Scientist: Which surface of the target, the ribonuclease P protein component of a Clostridiales bacterium, does this nanobody cover?

The target is: MQQQYRIRKNGHFRFVYRRGKHASGKLIRLHYVKARRIQVGFSVSRQVGGAVTRNLVKRRLRESFRHLIPDVKGGHYVFTANPASALASYQELSNQMRALLSRVDALKGAP

The starting nanobody is: QVQLVESGGGLVQAGDSLTLSCAASGRTSGITSMGWFRQHPGKEREFVASIRWRTGTTYYADSVKGRFTISRDDVKNMVYLQMNSLKPEDTAVYYCAALAVTPRGTPLGETLYWGQGTQVTVSS

Colleague: A largely helical patch with adjoining loops. The binder's framework and CDRs surround target Leu87, CDR1 and CDR2 meet target Glu92, and CDR3 lies along the helix carrying target Gln96. All structures and binding outcomes here are computer predictions, not measurements. Numbering is sequential along each chain, without an antibody scheme.

Scientist: What does Ser50Ala/Tyr59Leu/Leu108Asp/Leu112His do to the binder?

Colleague: Predicted affinity is far lower, with no reliable pose. Leu108 originally rests against target Gln96, Ala99, Leu100 and Arg103, and Leu112 against target Ala84. Polar replacements probably suit these partly greasy spots poorly, though no single swap can be blamed.

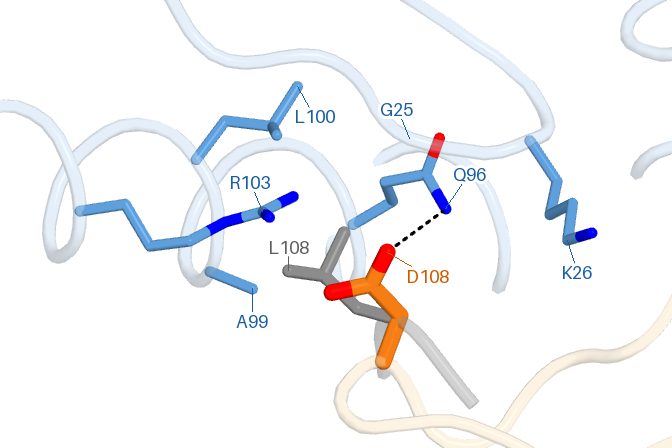
Leu108Asp near target Gln96, Ala99, Leu100 and Arg103, with the old side chain gray, the new orange and target residues blue. Only one of the repeated predictions is pictured each time, with dashes for its possible hydrogen bonds; the text goes by what most predictions agree on, which may be fewer bonds.

Scientist: And Thr32Ile/Ser33Asn?

Colleague: It is predicted to bind far more weakly. Thr32 hydrogen-bonds to target Glu92, and Ser33 to the backbone of target Leu87. Isoleucine lacks the hydroxyl and asparagine may crowd the site, but the mutant's placement is uncertain.

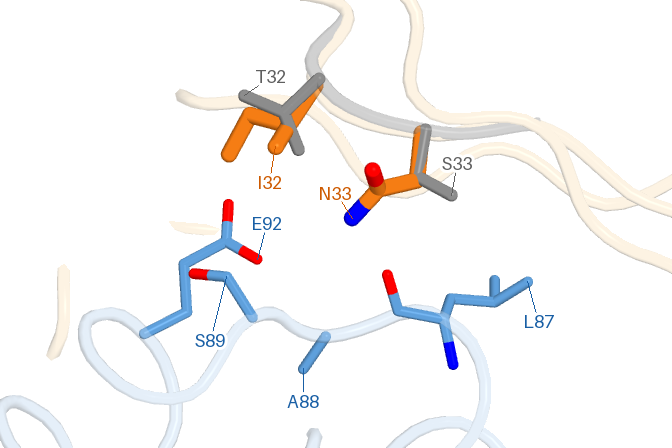
Thr32Ile/Ser33Asn overlaid on the earlier pose, beside target Leu87 and Glu92.

Scientist: What about Arg52Tyr/Pro107Arg/Leu108Met/Glu110Gln?

Colleague: Predicted affinity is much lower, and no dependable complex emerges. Arg52 forms a salt bridge with target Glu92 and a hydrogen bond to the target's Leu87 backbone. Tyrosine cannot supply that charge, one plausible cause among these swaps.

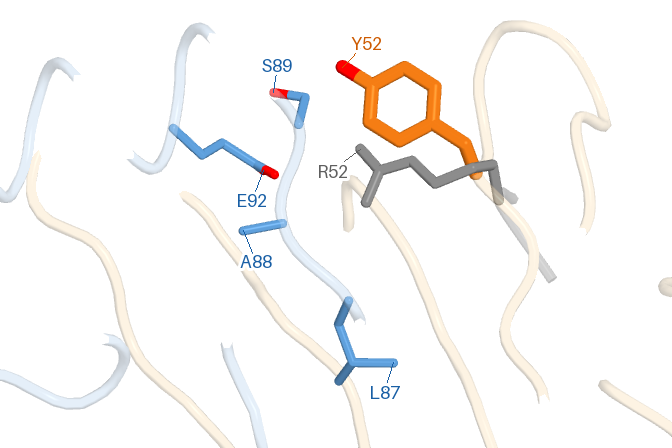
Arg52Tyr beside target Leu87 and Glu92.

Scientist: How does Thr111Asp/Leu112Phe fare?

Colleague: It is predicted to bind far more tightly, and replaces the start as the running best. Phe112 keeps leucine's contact with target Ala84 and also reaches target Leu87, while position 111 only grazes target Lys26 either way. The ring may bury more hydrophobic surface, although the swaps come together.

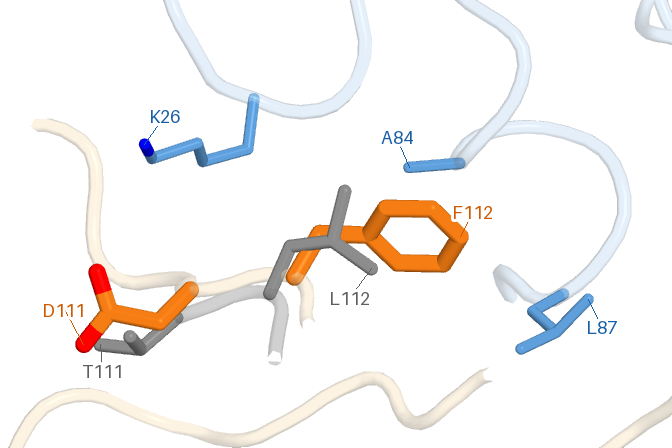
Thr111Asp/Leu112Phe with target Lys26, Ala84 and Leu87.

Scientist: What comes of Glu110Asp/Asp111Ile?

Colleague: Much lower predicted affinity than the running best. Glu110 hydrogen-bonds to target Gln96, which the shorter aspartate merely brushes. Ile111 loses the faint contact with target Lys26. Reduced reach and the missing negative charge could both matter.

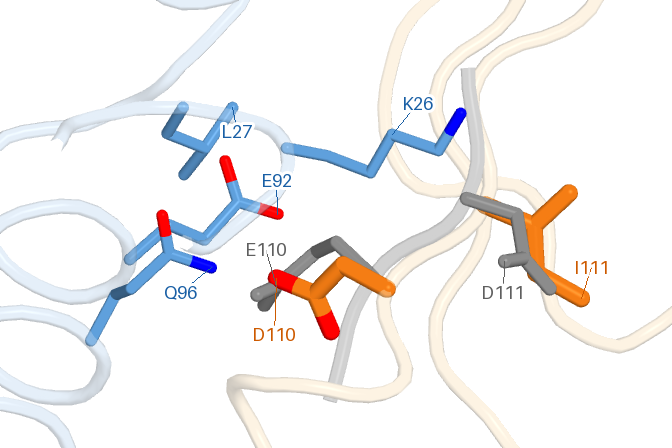
Glu110Asp/Asp111Ile with target Lys26, Leu27 and Gln96.

Scientist: And Arg52His/Leu99Trp?

Colleague: This mutant is predicted to bind far more weakly, and cannot be placed reliably. Leu99 nestles among target Leu27, Leu87 and Ala88, where tryptophan may be too large. Histidine, shorter and mostly neutral, is unlikely to reproduce arginine's salt bridge.

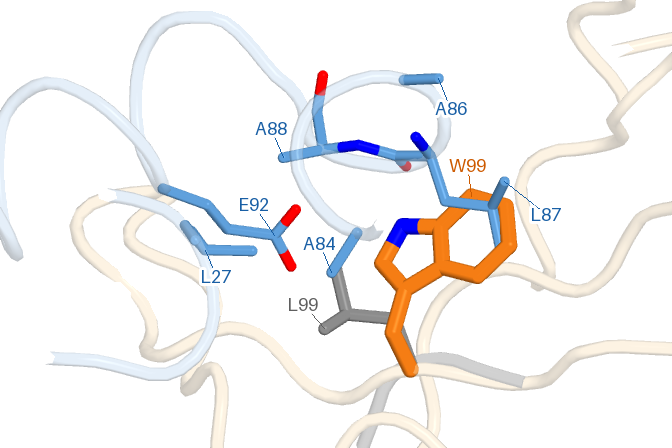
Leu99Trp overlaid on the earlier pose, among target Leu27, Leu87 and Ala88.

Scientist: What happens with Asp111Arg/Phe112Met?

Colleague: Predicted affinity is far lower, leaving the pose unresolved. The swaps remove the ring lying against target Ala84 and Leu87 and put a positive charge near target Lys26, which might repel it.

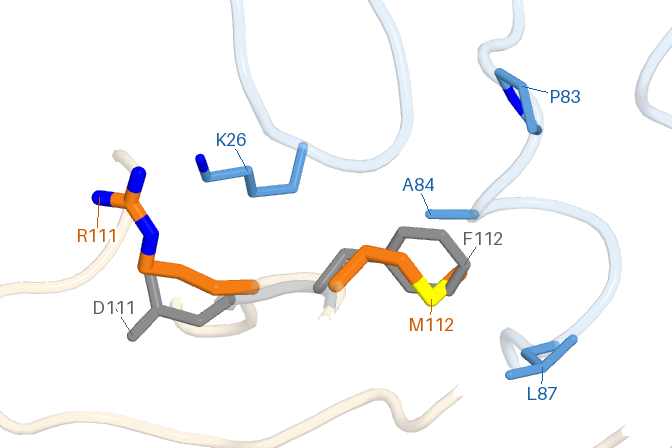
Asp111Arg/Phe112Met overlaid on the earlier pose, near target Lys26, Ala84 and Leu87.

Scientist: How about Ser33Gly/Asp111Thr?

Colleague: It is predicted to bind much more weakly. Glycine gives up serine's hydrogen bond and nearly all its packing with target Leu87. Thr111 still skims target Lys26, but without a charge, so either swap could contribute.

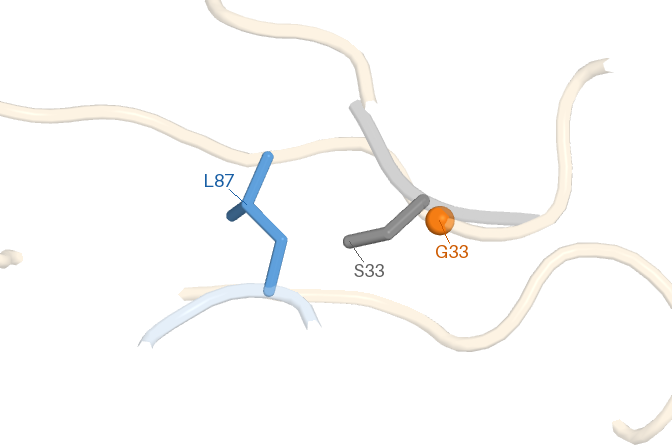
Ser33Gly beside target Leu87.

Scientist: What does Ala97Val/Phe112Tyr give?

Colleague: Far lower predicted affinity. Val97 presses against target Leu87, which alanine hardly reaches, while Tyr112 leaves that leucine and lies against target Lys26 and Ala84. The added bulk or hydroxyl may disturb the fit around the leucine.

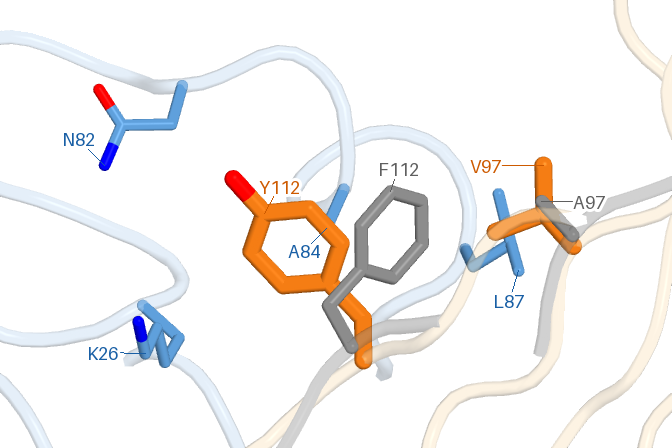
Ala97Val/Phe112Tyr with target Lys26, Ala84 and Leu87.

Scientist: And Gly35Leu/Ser50Ala/Arg52His/Leu108Phe?

Colleague: Binding is predicted to be far weaker, with no trustworthy arrangement. Gly35, Ser50 and Arg52 all border target Leu87, and Leu108 meets target Gln96, Ala99 and Leu100. Crowding and loss of the arginine's salt bridge are both plausible.

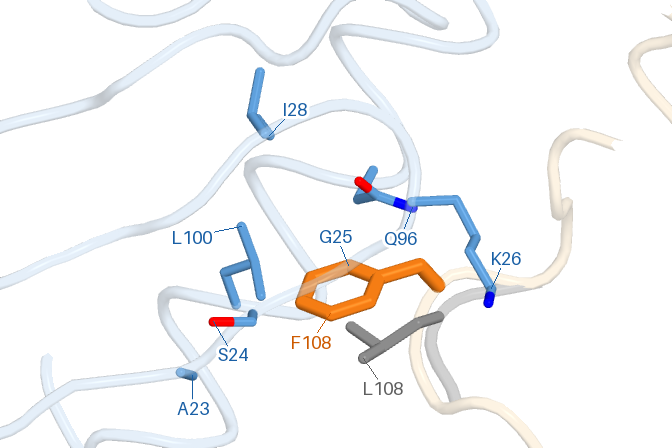
Leu108Phe overlaid on the earlier pose, near target Gly25, Gln96 and Leu100.

Scientist: Where does Glu110Ser/Phe112Val land?

Colleague: Predicted affinity is about unchanged, so the running best stays. Ser110 loses the hydrogen bond to target Gln96, Val112 trades target Leu87 for Lys26, and Leu108 slips off target Leu100. Meanwhile, binder Glu44 and Phe47 gain hydrogen bonds to target Gln47, which may compensate. Evidently neither Glu110 nor the ring at 112 is indispensable.

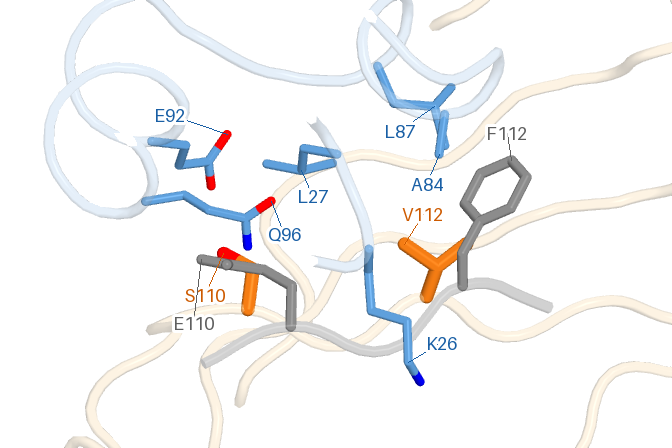
Glu110Ser/Phe112Val with target Lys26, Ala84, Leu87 and Gln96.

Scientist: What about Ser33Ala/Glu110Tyr?

Colleague: Predicted affinity is higher, making this the running best. Tyr110 exchanges a hydrogen bond for packing across target Leu27, Glu92 and Gln96. Ala33 also gives up a hydrogen bond but, unlike glycine, stays snug against target Leu87, suggesting that filling this space matters more. Elsewhere, binder Phe47 gains a backbone hydrogen bond with target Gln47, and Phe112 meets target Lys26.

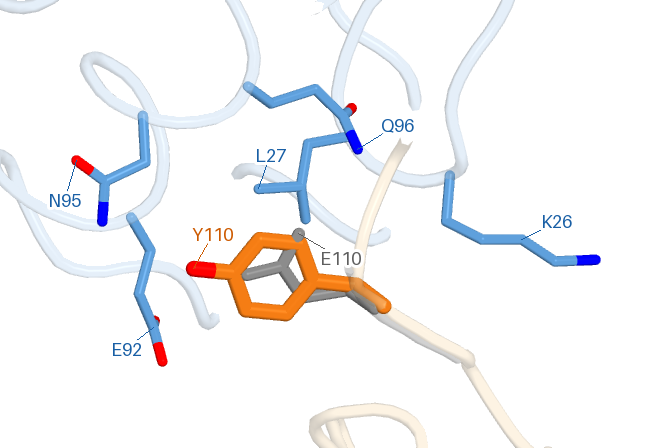
Glu110Tyr with target Leu27, Glu92 and Gln96.

Scientist: And Gly30Ser/Trp53Ser?

Colleague: It is predicted to bind about as tightly, and is not carried forward. Neither position makes lasting contact with the target before or after, which probably explains the indifference.

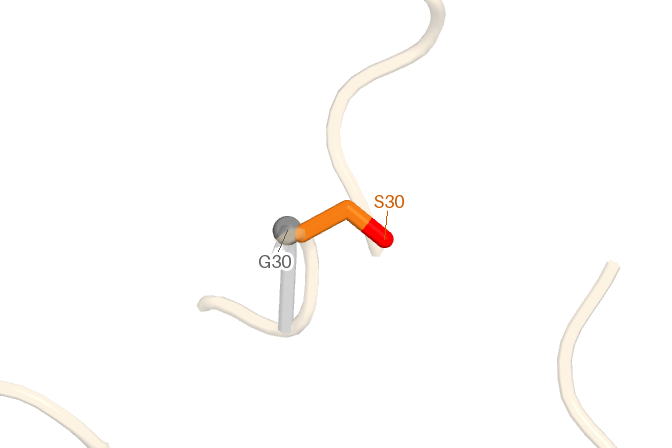
Gly30Ser, with no target residue near enough to draw.

Scientist: How does Leu108Val/Tyr110Gln/Asp111Ser/Phe112Leu compare?

Colleague: Its predicted affinity is much lower. Val108 loses packing with target Gly25, Ala99 and Leu100, plus a backbone hydrogen bond to target Gln96. Gln110 only skims the tyrosine's partners, Ser111 leaves target Lys26, and Leu112 retains just target Ala84. New contacts with target Gln47, Val48 and Thr53 apparently cannot offset the looser CDR3.

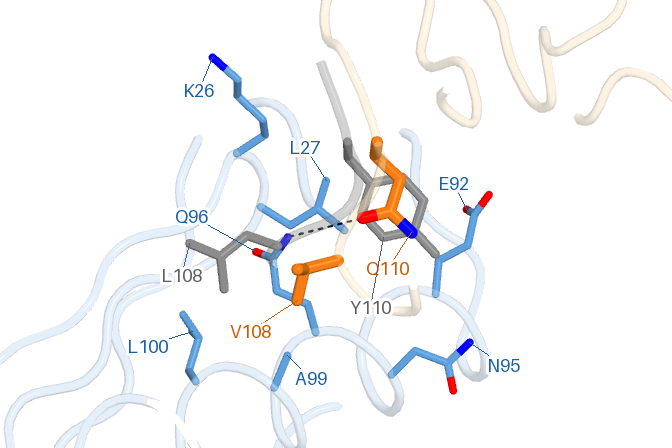
Leu108Val/Tyr110Gln with target Leu27, Glu92, Gln96, Ala99 and Leu100.

Scientist: What happens with Gly30Ser/Thr102Ser/Gly105Pro/Pro107Asp?

Colleague: It is predicted to bind more tightly and becomes the running best. Positions 105 and 107, previously making little or no contact, now hydrogen-bond through their backbones to target Arg103 and Gln96, respectively. Tyr110 adds packing with target Asn95, and Asp111 forms a salt bridge with target Lys26. Positions 30 and 102 remain off the interface. Relocating the proline may reshape the loop, though no swap is isolated.

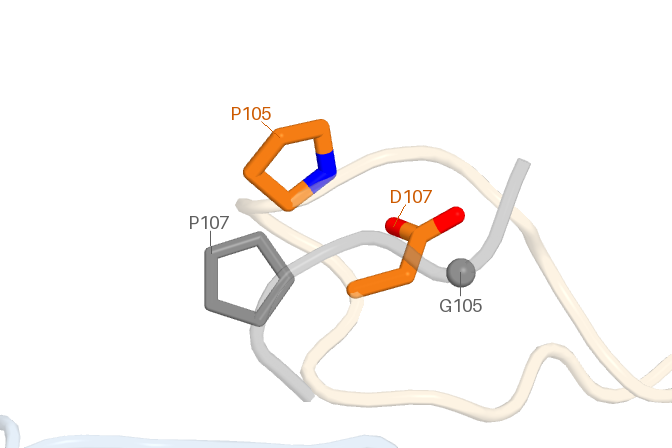
Gly105Pro/Pro107Asp with the old binder overlaid on the new pose and no target residue near enough to draw.

Scientist: And Ala33Val/Ser50His/Arg52Lys/Pro105Asn?

Colleague: Predicted affinity is far lower, without a credible pose. Ala33 and Ser50 sit against target Leu87, where larger groups may clash. Lysine keeps arginine's charge but not its hydrogen-bonding geometry, and Asn105 could loosen the loop near target Arg103.

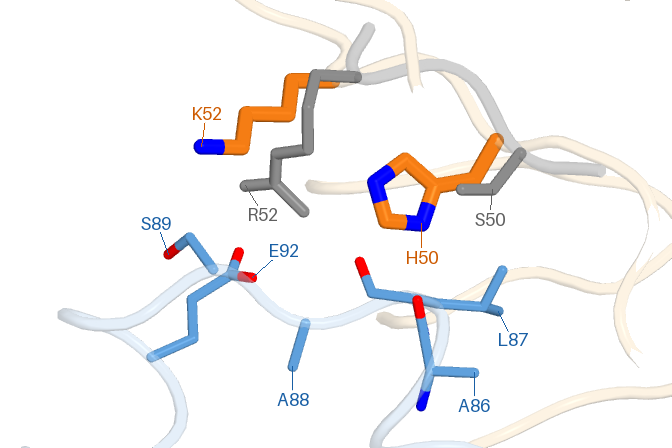
Ser50His/Arg52Lys with target Ala86, Leu87 and Glu92.

Scientist: Which design is best overall?

Colleague: The one carrying Gly30Ser/Ser33Ala/Thr102Ser/Gly105Pro/Pro107Asp/Glu110Tyr/Thr111Asp/Leu112Phe. It is predicted to bind far more tightly than the start, with a confidently modelled interface.

Its sequence is: QVQLVESGGGLVQAGDSLTLSCAASGRTSSITAMGWFRQHPGKEREFVASIRWRTGTTYYADSVKGRFTISRDDVKNMVYLQMNSLKPEDTAVYYCAALAVSPRPTDLGYDFYWGQGTQVTVSS

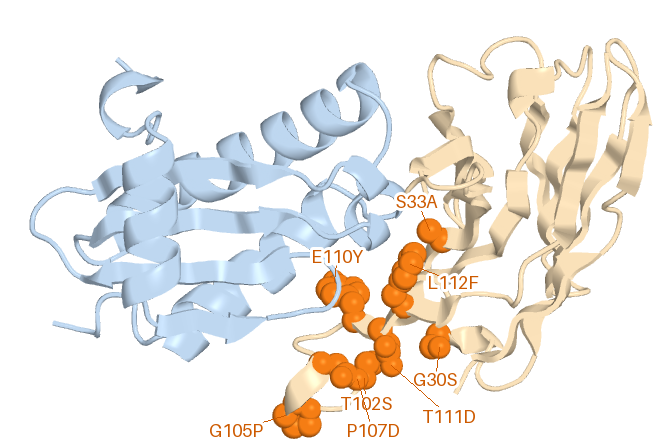
The whole final complex, with the target pale blue, the binder pale orange and side chains that differ from the start as orange spheres.

Scientist: So what does this target want from a binder?

Colleague: The predictions favor a close, mostly hydrophobic enclosure for target Leu87, built from binder Phe37, Phe47, Leu99 and Phe112, with small side chains at 33 and 50. Valine at 112 is tolerated alongside Ser110. Binder Thr32 and Arg52 provide polar partners for target Glu92, and every mutant replacing either has far lower predicted affinity.

Along the target helix, they favor leucine at binder position 108, tyrosine at 110, and a loop with Pro105 and Asp107 offering backbone hydrogen bonds, while Asp111 pairs with target Lys26. They argue against extra bulk at binder positions 33, 35, 50, 97 and 99, glycine at 33, replacing Leu108, and removing the negative charge at 111. Since every mutant combines swaps, each of these preferences is an inference from groups of changes.